Sequence variants of a minibinder against a Veillonella DUF4911 protein

The target was a DUF4911 domain-containing protein from Veillonella.

Target sequence: MQEQEIVYDPEYVYFQIERTYTNYVNRILEGYEYVGVMTTVNAEGLCMVRTTESTRELVKEILQSLPISVTLLE

Starting binder sequence: GNSEEDEENPDFQEVVRANRRGVKFHAAWLKDTAEHGASRKDLRKAALKLLKIHKRHMREHLLAKGFAKKSTRRAVKRVGKKYLAAFNAN

Backbone model:
């Protein structure tokens, strides 16, 4: 299995999803004003969202409410 | 401002408009997820969770701008009804 060393930045929420859902998750996050911008880290569905201290927990709550499998990394 | 004047305030109206746009966007993308194999039961459960979050976020935004609790509650409730109507539309 591929092992990638990820240097976790505390300003980002990192999460893993199935790669076919990256556009879906991005669009859902865009529906919430001022929550953060999602970026894909690799082609295998590793994603990150830059957050503020005030939006970090909100973003985690959104991700865990989606109707797909989301694994928070951290 | 008092609650009746809040609804005529341009800043209040803009927050409401932005949230209504976001709500339509969410409803469309949740329906697209159904085409990727999620059950209607799971989609509705997710929709209600995401709506609760959206209403809380909108409420906090309006209160932070100094608008009254009463007008804020009315606007949030109205957007929630729009969300569910959009989600249930064919």
């Amino acid at each position: 299995m591929q092992e990638q060393e990820i240097v976790y930045d505390p300003e980002y929420v990192y999460f893993q999803i199935e790669r076919t859902y990256t556009n879906y998750v991005n669009r859902i996050l865009e529906g919430y004003e001022y929550v953060g911008v999602m970026t894909t880290v690799n082609a295998e569905g590793l994603c990150m969202v830059r957050t503020t201290e005030s939006t970090r927990e909100l973003v985690k709550e959104i991700l865990q409410s989606l109707p797909i499998s989301v694994t928070l990394l951290e | 401002g008092n609650s009746e004047e809040d609804e005529e305030n341009p800043d209040f109206q803009e927050v409401v408009r932005a949230n209504r746009r976001g709500v339509k966007f969410h409803a469309a993308w949740l329906k697209d997820t159904a085409e990727h194999g999620a059950s209607r039961k799971d989609l509705r459960k997710a929709a209600l969770k995401l709506l609760k979050i959206h209403k809380r976020h909108m409420r906090e935004h309006l209160l932070a701008k100094g608008f009254a609790k009463k007008s804020t509650r009315r606007a949030v409730k109205r957007v929630g009804k729009k969300y569910l109507a959009a989600f249930n539309a064919n």

All structures and binding effects described here were predicted by computation, and none was measured experimentally.

Trial 1. The L50F mutant was classified as greatly reduced in predicted affinity relative to the starting design, which remained the template (the best design so far). Binder L50, in helix 3, had rested against target Y32, I62, S65 and L66, with a backbone hydrogen bond to Y32. The mutant could not be placed reliably on the target, possibly because a rigid aromatic ring did not fit the space occupied by leucine.

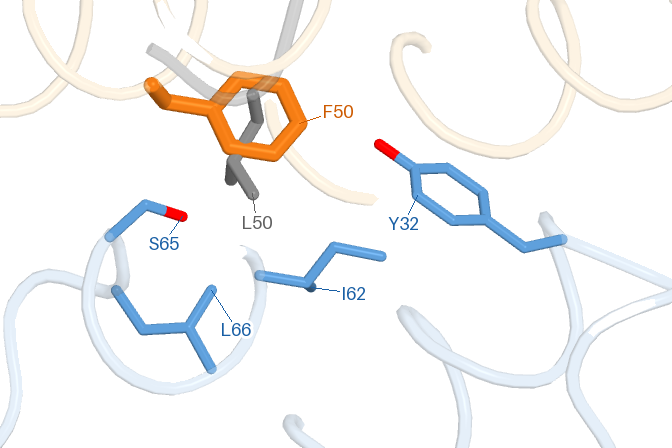
Binder mutation L50F, with the old side chain in gray, the new one in orange, and target Y32, I62, S65 and L66 in blue. The close-ups each come from a single predicted structure, whose polar contacts are dashed; the discussion ignores those that don't recur across predictions.

Trial 2. Following H26Y and L30V in helix 2, the target was predicted to be bound far more weakly than by the template. Binder H26 had hydrogen-bonded to the backbone of target I28 and touched I28, G31 and Y32, while binder L30 met target P67. No dependable binding mode emerged, and the pair was discarded. Tyrosine may have been too long to preserve the hydrogen bond, or valine too short to reach the proline.

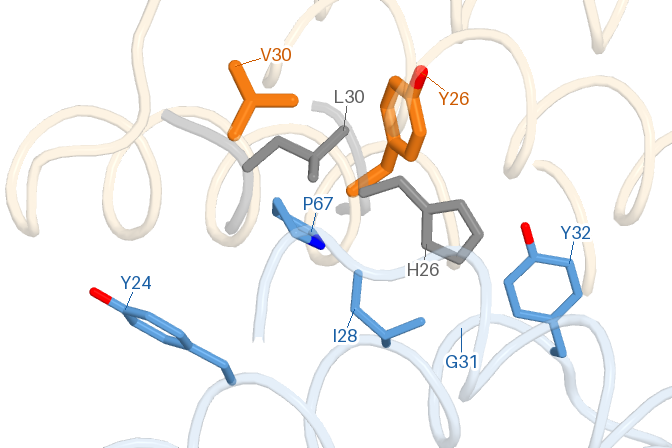
Binder mutations H26Y and L30V with target Y24, I28, G31, Y32 and P67.

Trial 3. Introducing T33D and K49D gave a decline in modelled binding, and neither was kept. Binder T33 (helix 2) had contacted and hydrogen-bonded to target Y24, and binder K49 (helix 3) had lain against target S65. The mutant's position was uncertain, but the cost of partly burying carboxylates may have contributed.

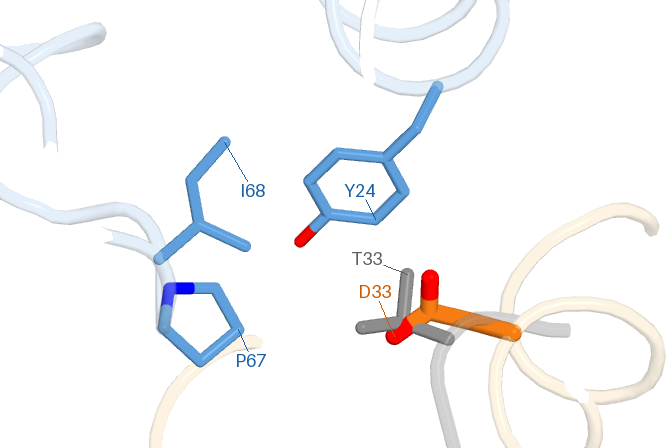
Binder mutation T33D with target Y24, P67 and I68.

Trial 4. R20K was estimated to leave binding essentially unchanged and was not adopted. Neither arginine nor lysine at this helix 2 position made a lasting contact with the target. Some contacts shifted elsewhere, but the result was consistent with a charge-preserving exchange outside the interface.

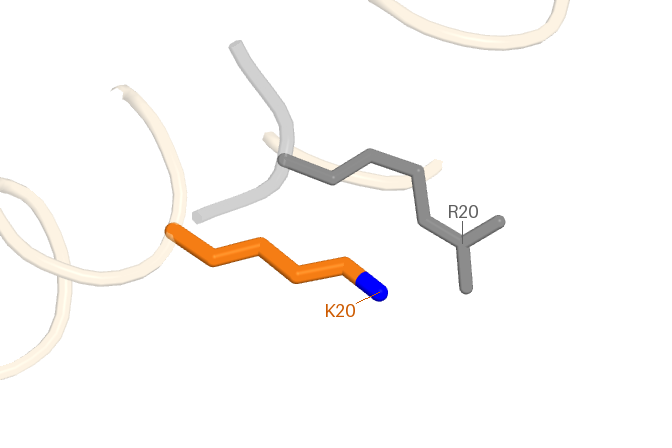
Binder mutation R20K, with no target residue near enough to be drawn.

Trial 5. The T33W/I53K mutant was classed as strongly affinity-reducing in the predictions and was set aside. It replaced the binder threonine beside target Y24 and the helix 3 isoleucine that had packed against target Y32, E61 and I62. The complex was too uncertain for new contacts to be assigned. A charge in the isoleucine's largely nonpolar site was a plausible cause, although the bulk of tryptophan could not be excluded.

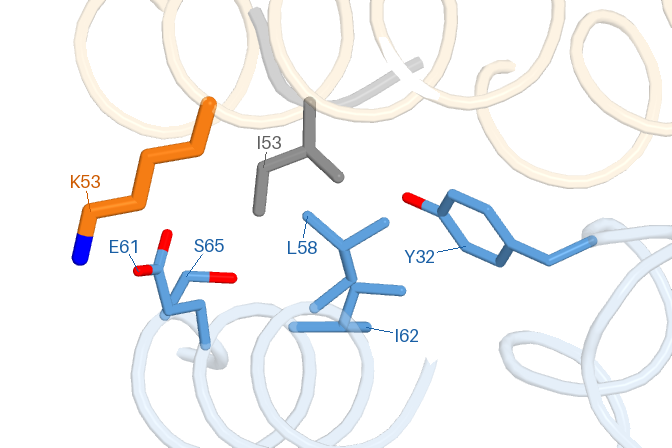
Binder mutation I53K with target Y32, L58, E61, I62 and S65.

Trial 6. After K49I and L50V, the target was expected to be bound much less well, so the template was retained. Both original binder residues had touched target S65, and L50 also reached target Y32, I62 and L66. No reliable arrangement was obtained for the mutant. Adjacent β-branched residues may have destabilized helix 3, or valine may have underfilled the leucine site.

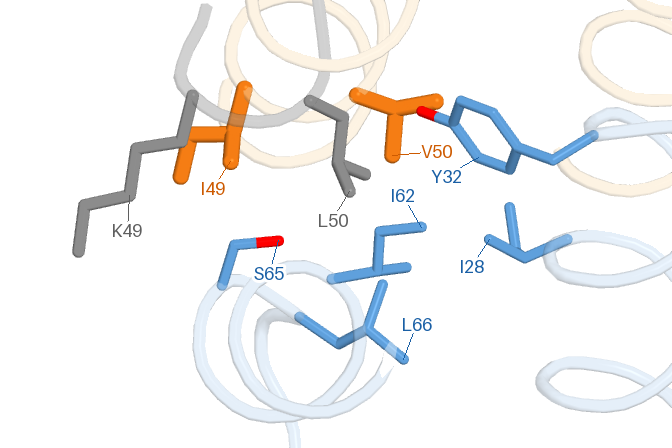
Binder mutations K49I and L50V with target I28, Y32, I62, S65 and L66.

Trial 7. Introducing T33F and A38I produced an improvement in predicted binding, and this variant became the template. Binder F33 gave up the threonine's hydrogen bond to target Y24 but spread across Y21, Y24, P67 and I68. In the binder loop, I38 settled against target P67, which alanine had only grazed. Binder W29 and D32 also gained contacts with target Y24. Fuller coverage of this hydrophobic patch probably explained the gain, though the contributions of the two mutations were not separated.

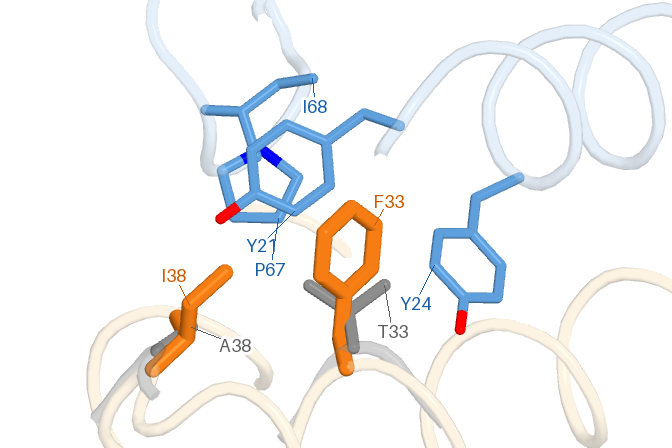
Binder mutations T33F and A38I with target Y21, Y24, P67 and I68.

Trial 8. The calculations indicated that F25K did not appreciably change binding, and it was not carried forward. In the template, binder F25 in helix 2 lay against target E30, whereas lysine found no stable partner. Nearby, binder W29 lost its contacts with target Y24 and L66 and met R27 instead. The phenyl ring therefore appeared dispensable.

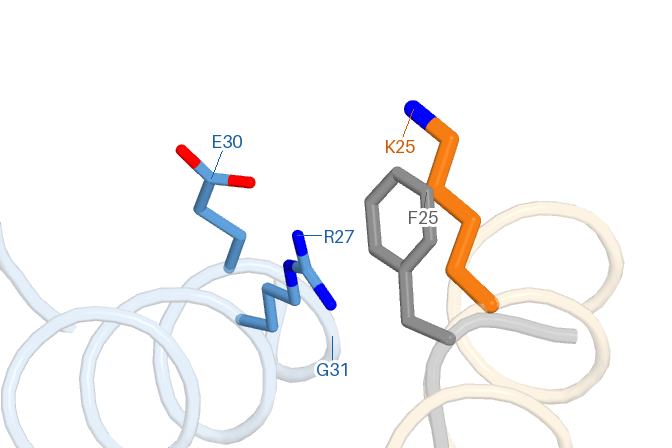
Binder mutation F25K with target R27, E30 and G31.

Trial 9. The H61R mutant was predicted to be affinity-enhancing and became the template. Binder H61, in helix 3, had touched and hydrogen-bonded to target E33. Arginine formed a salt bridge with that glutamate and lay against target Y34. Its greater reach and sustained positive charge probably suited this acidic loop better than the mostly neutral histidine did.

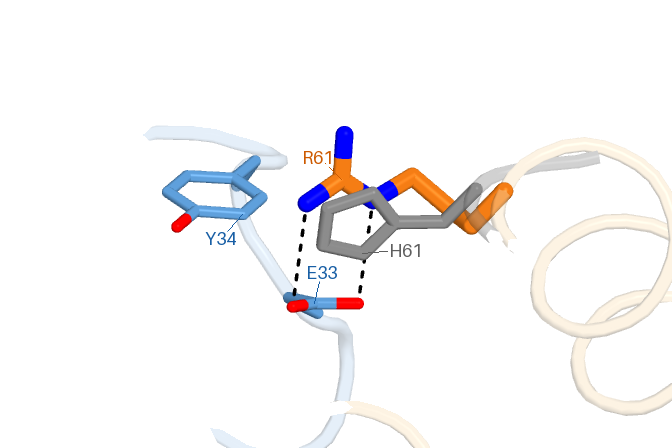
Binder mutation H61R with target E33 and Y34.

Trial 10. Following L50S, computed binding was weaker than that of the template, and leucine was retained. Binder L50 had contacted target I62, S65 and L66 and made a backbone hydrogen bond to Y32, whereas serine only brushed Y32. Binder H36 also lost its packing against target Y21 and Y24. A small polar side chain presumably left the hydrophobic site unfilled.

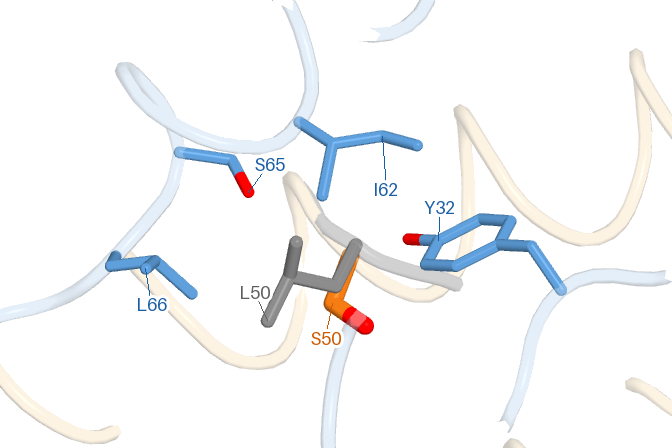
Binder mutation L50S with target Y32, I62, S65 and L66.

Trial 11. Introducing V15N brought no real shift in predicted binding, and the template was unchanged. Valine and asparagine at this helix 2 position both made only marginal contact with target E33. A salt bridge appeared between binder K65 and target E33, without evident benefit.

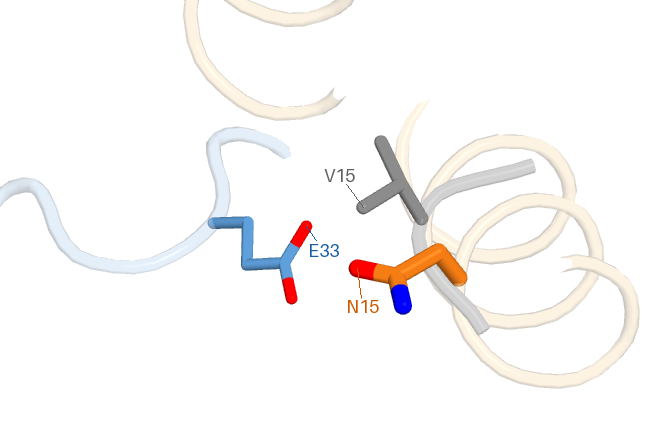
Binder mutation V15N with target E33.

Trial 12. Together, F33M and D42Y were estimated to diminish binding and were not kept. Binder M33 preserved the phenylalanine's contacts with target Y21 and Y24 but not those with I28, P67 and I68. Binder Y42, in helix 3, leaned on target P67, which aspartate had scarcely reached. Either the loss of the ring at position 33 or crowding around the proline could have been responsible.

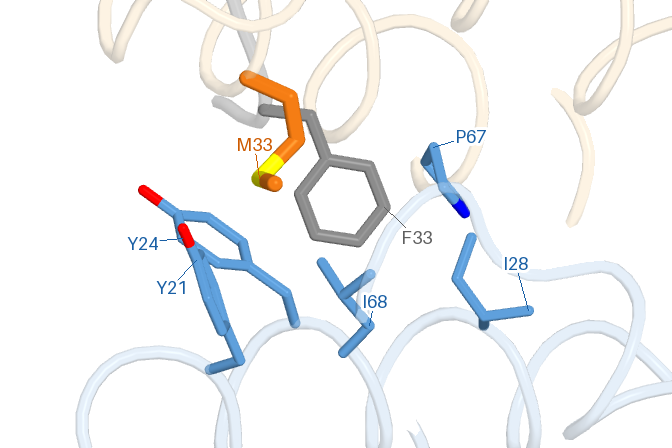
Binder mutation F33M, from the F33M/D42Y pair, with target Y21, Y24, I28, P67 and I68.

Trial 13. The single mutant F33M was classified computationally as affinity-neutral, and F33 stayed in the template. Here methionine reached target Y21, Y24, P67 and I68, covering most of the surface that phenylalanine had. The decline in trial 12 thus pointed to D42Y, alone or in combination with F33M, perhaps because tyrosine competed with methionine for target P67.

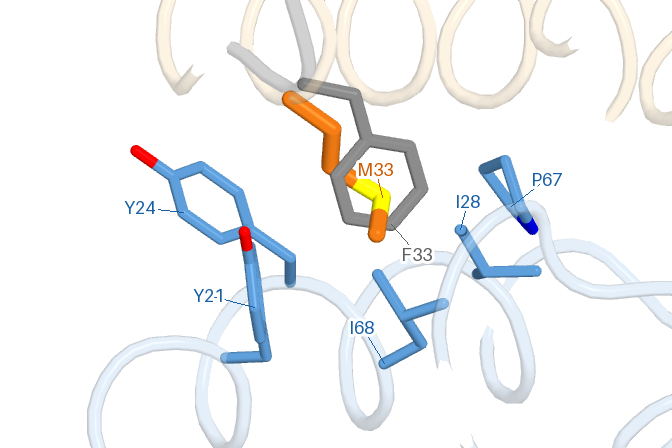
Binder mutation F33M with target Y21, Y24, I28, P67 and I68.

Trial 14. With A46Q and R61Q in helix 3, the target was predicted to be bound far less well, and both were rejected. Binder Q46 kept the alanine's contact with target P67, touched L66 and hydrogen-bonded to S65, but binder L43 lost its hold on target P67. Binder Q61 lacked the salt bridge to target E33 and hardly reached Y34. The missing charge, the added bulk at position 46, or both apparently outweighed the new hydrogen bonding.

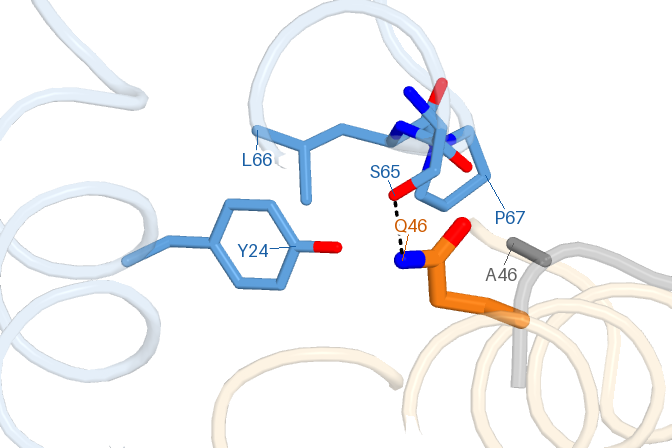
Binder mutation A46Q with target Y24, S65, L66 and P67.

Trial 15. Introducing H54V led to a steep decline in modelled binding, so histidine was kept. Both side chains at this helix 3 position contacted target Y32. With valine, however, binder L50 lost its backbone hydrogen bond to target Y32 and its contact with S65, while binder N19, R21 and G22 gained polar contacts with target Y34, E33 and G31, respectively. This rearrangement suggested that histidine helped to seat the binder around target Y32.

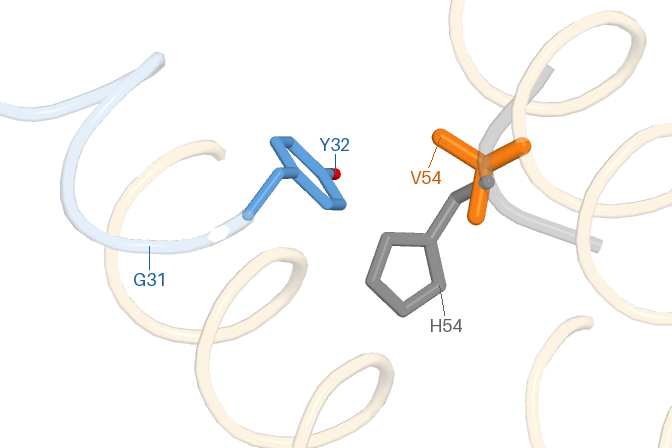
Binder mutation H54V with target G31 and Y32.

Trial 16. F25K and W29A in helix 2 were estimated to boost binding greatly, and both entered the template. Where binder F25 had touched target E30, K25 formed a salt bridge with it and also met R27 and G31. Binder A29 retained the tryptophan's contacts with target R27 and I28 and added Y24. Hydrogen bonds appeared from binder H26 to the backbone of target I28 and from the backbone of binder H36 to target Y21. Because F25K alone had been neutral on an earlier template, removing the indole may have let the helix approach closely enough for lysine to engage, although W29A was not tested alone.

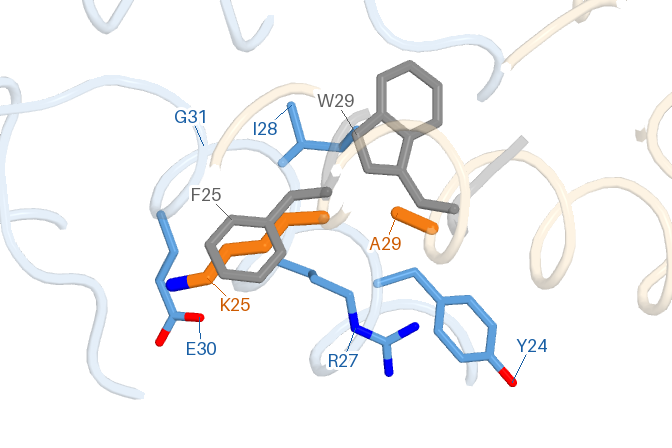
Binder mutations F25K and W29A with target Y24, R27, I28, E30 and G31.

The best design overall was that of trial 16, which carried F25K, W29A, T33F, A38I and H61R. It was predicted to bind far better than the starting design, and its interface was modelled with confidence.

Final binder sequence: GNSEEDEENPDFQEVVRANRRGVKKHAAALKDFAEHGISRKDLRKAALKLLKIHKRHMRERLLAKGFAKKSTRRAVKRVGKKYLAAFNAN

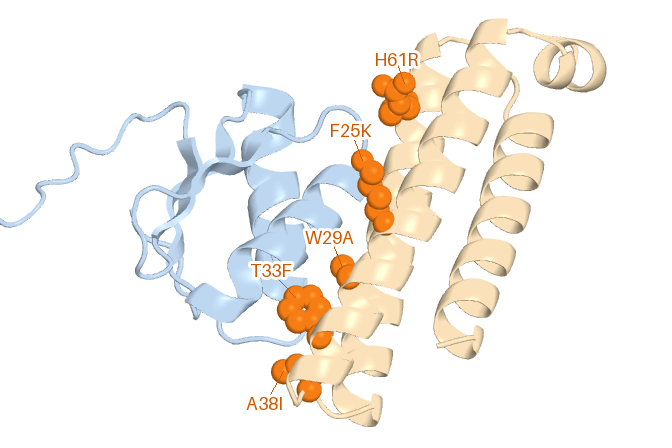
The whole final complex, with the target in pale blue, the binder in pale orange, and side chains that differ from the start as orange spheres.

Taken together, the predictions favored two binder helices that covered the target's nonpolar surface closely. In helix 3, binder L50, I53 and H54 surrounded target Y32. Leucine was preferred at position 50 over both a larger aromatic and a small polar residue, and histidine over valine at position 54. On the helix 2 side, the favored binder had a large hydrophobic residue at position 33 (phenylalanine or methionine) over target Y21, Y24, P67 and I68, accompanied by isoleucine at loop position 38. It also combined a small residue at position 29 with lysine at position 25, and kept H26 hydrogen-bonded to the target backbone.

Positive charge was favored near the target's glutamates, with binder K25 paired to target E30, binder R56 paired to target E61, and binder R61 beside the target loop bearing E33 and Y34, although in the final model R61 retained only its Y34 contact. The exchanges at binder positions 15 and 20 mattered little. The predictions argued against replacing binder L50 or H54. They also disfavored tyrosine at binder position 26 or 42, valine at 30, aspartate at 33 or 49, lysine at 53, and glutamine at 46 or 61, though less certainly, since these were examined only in pairs.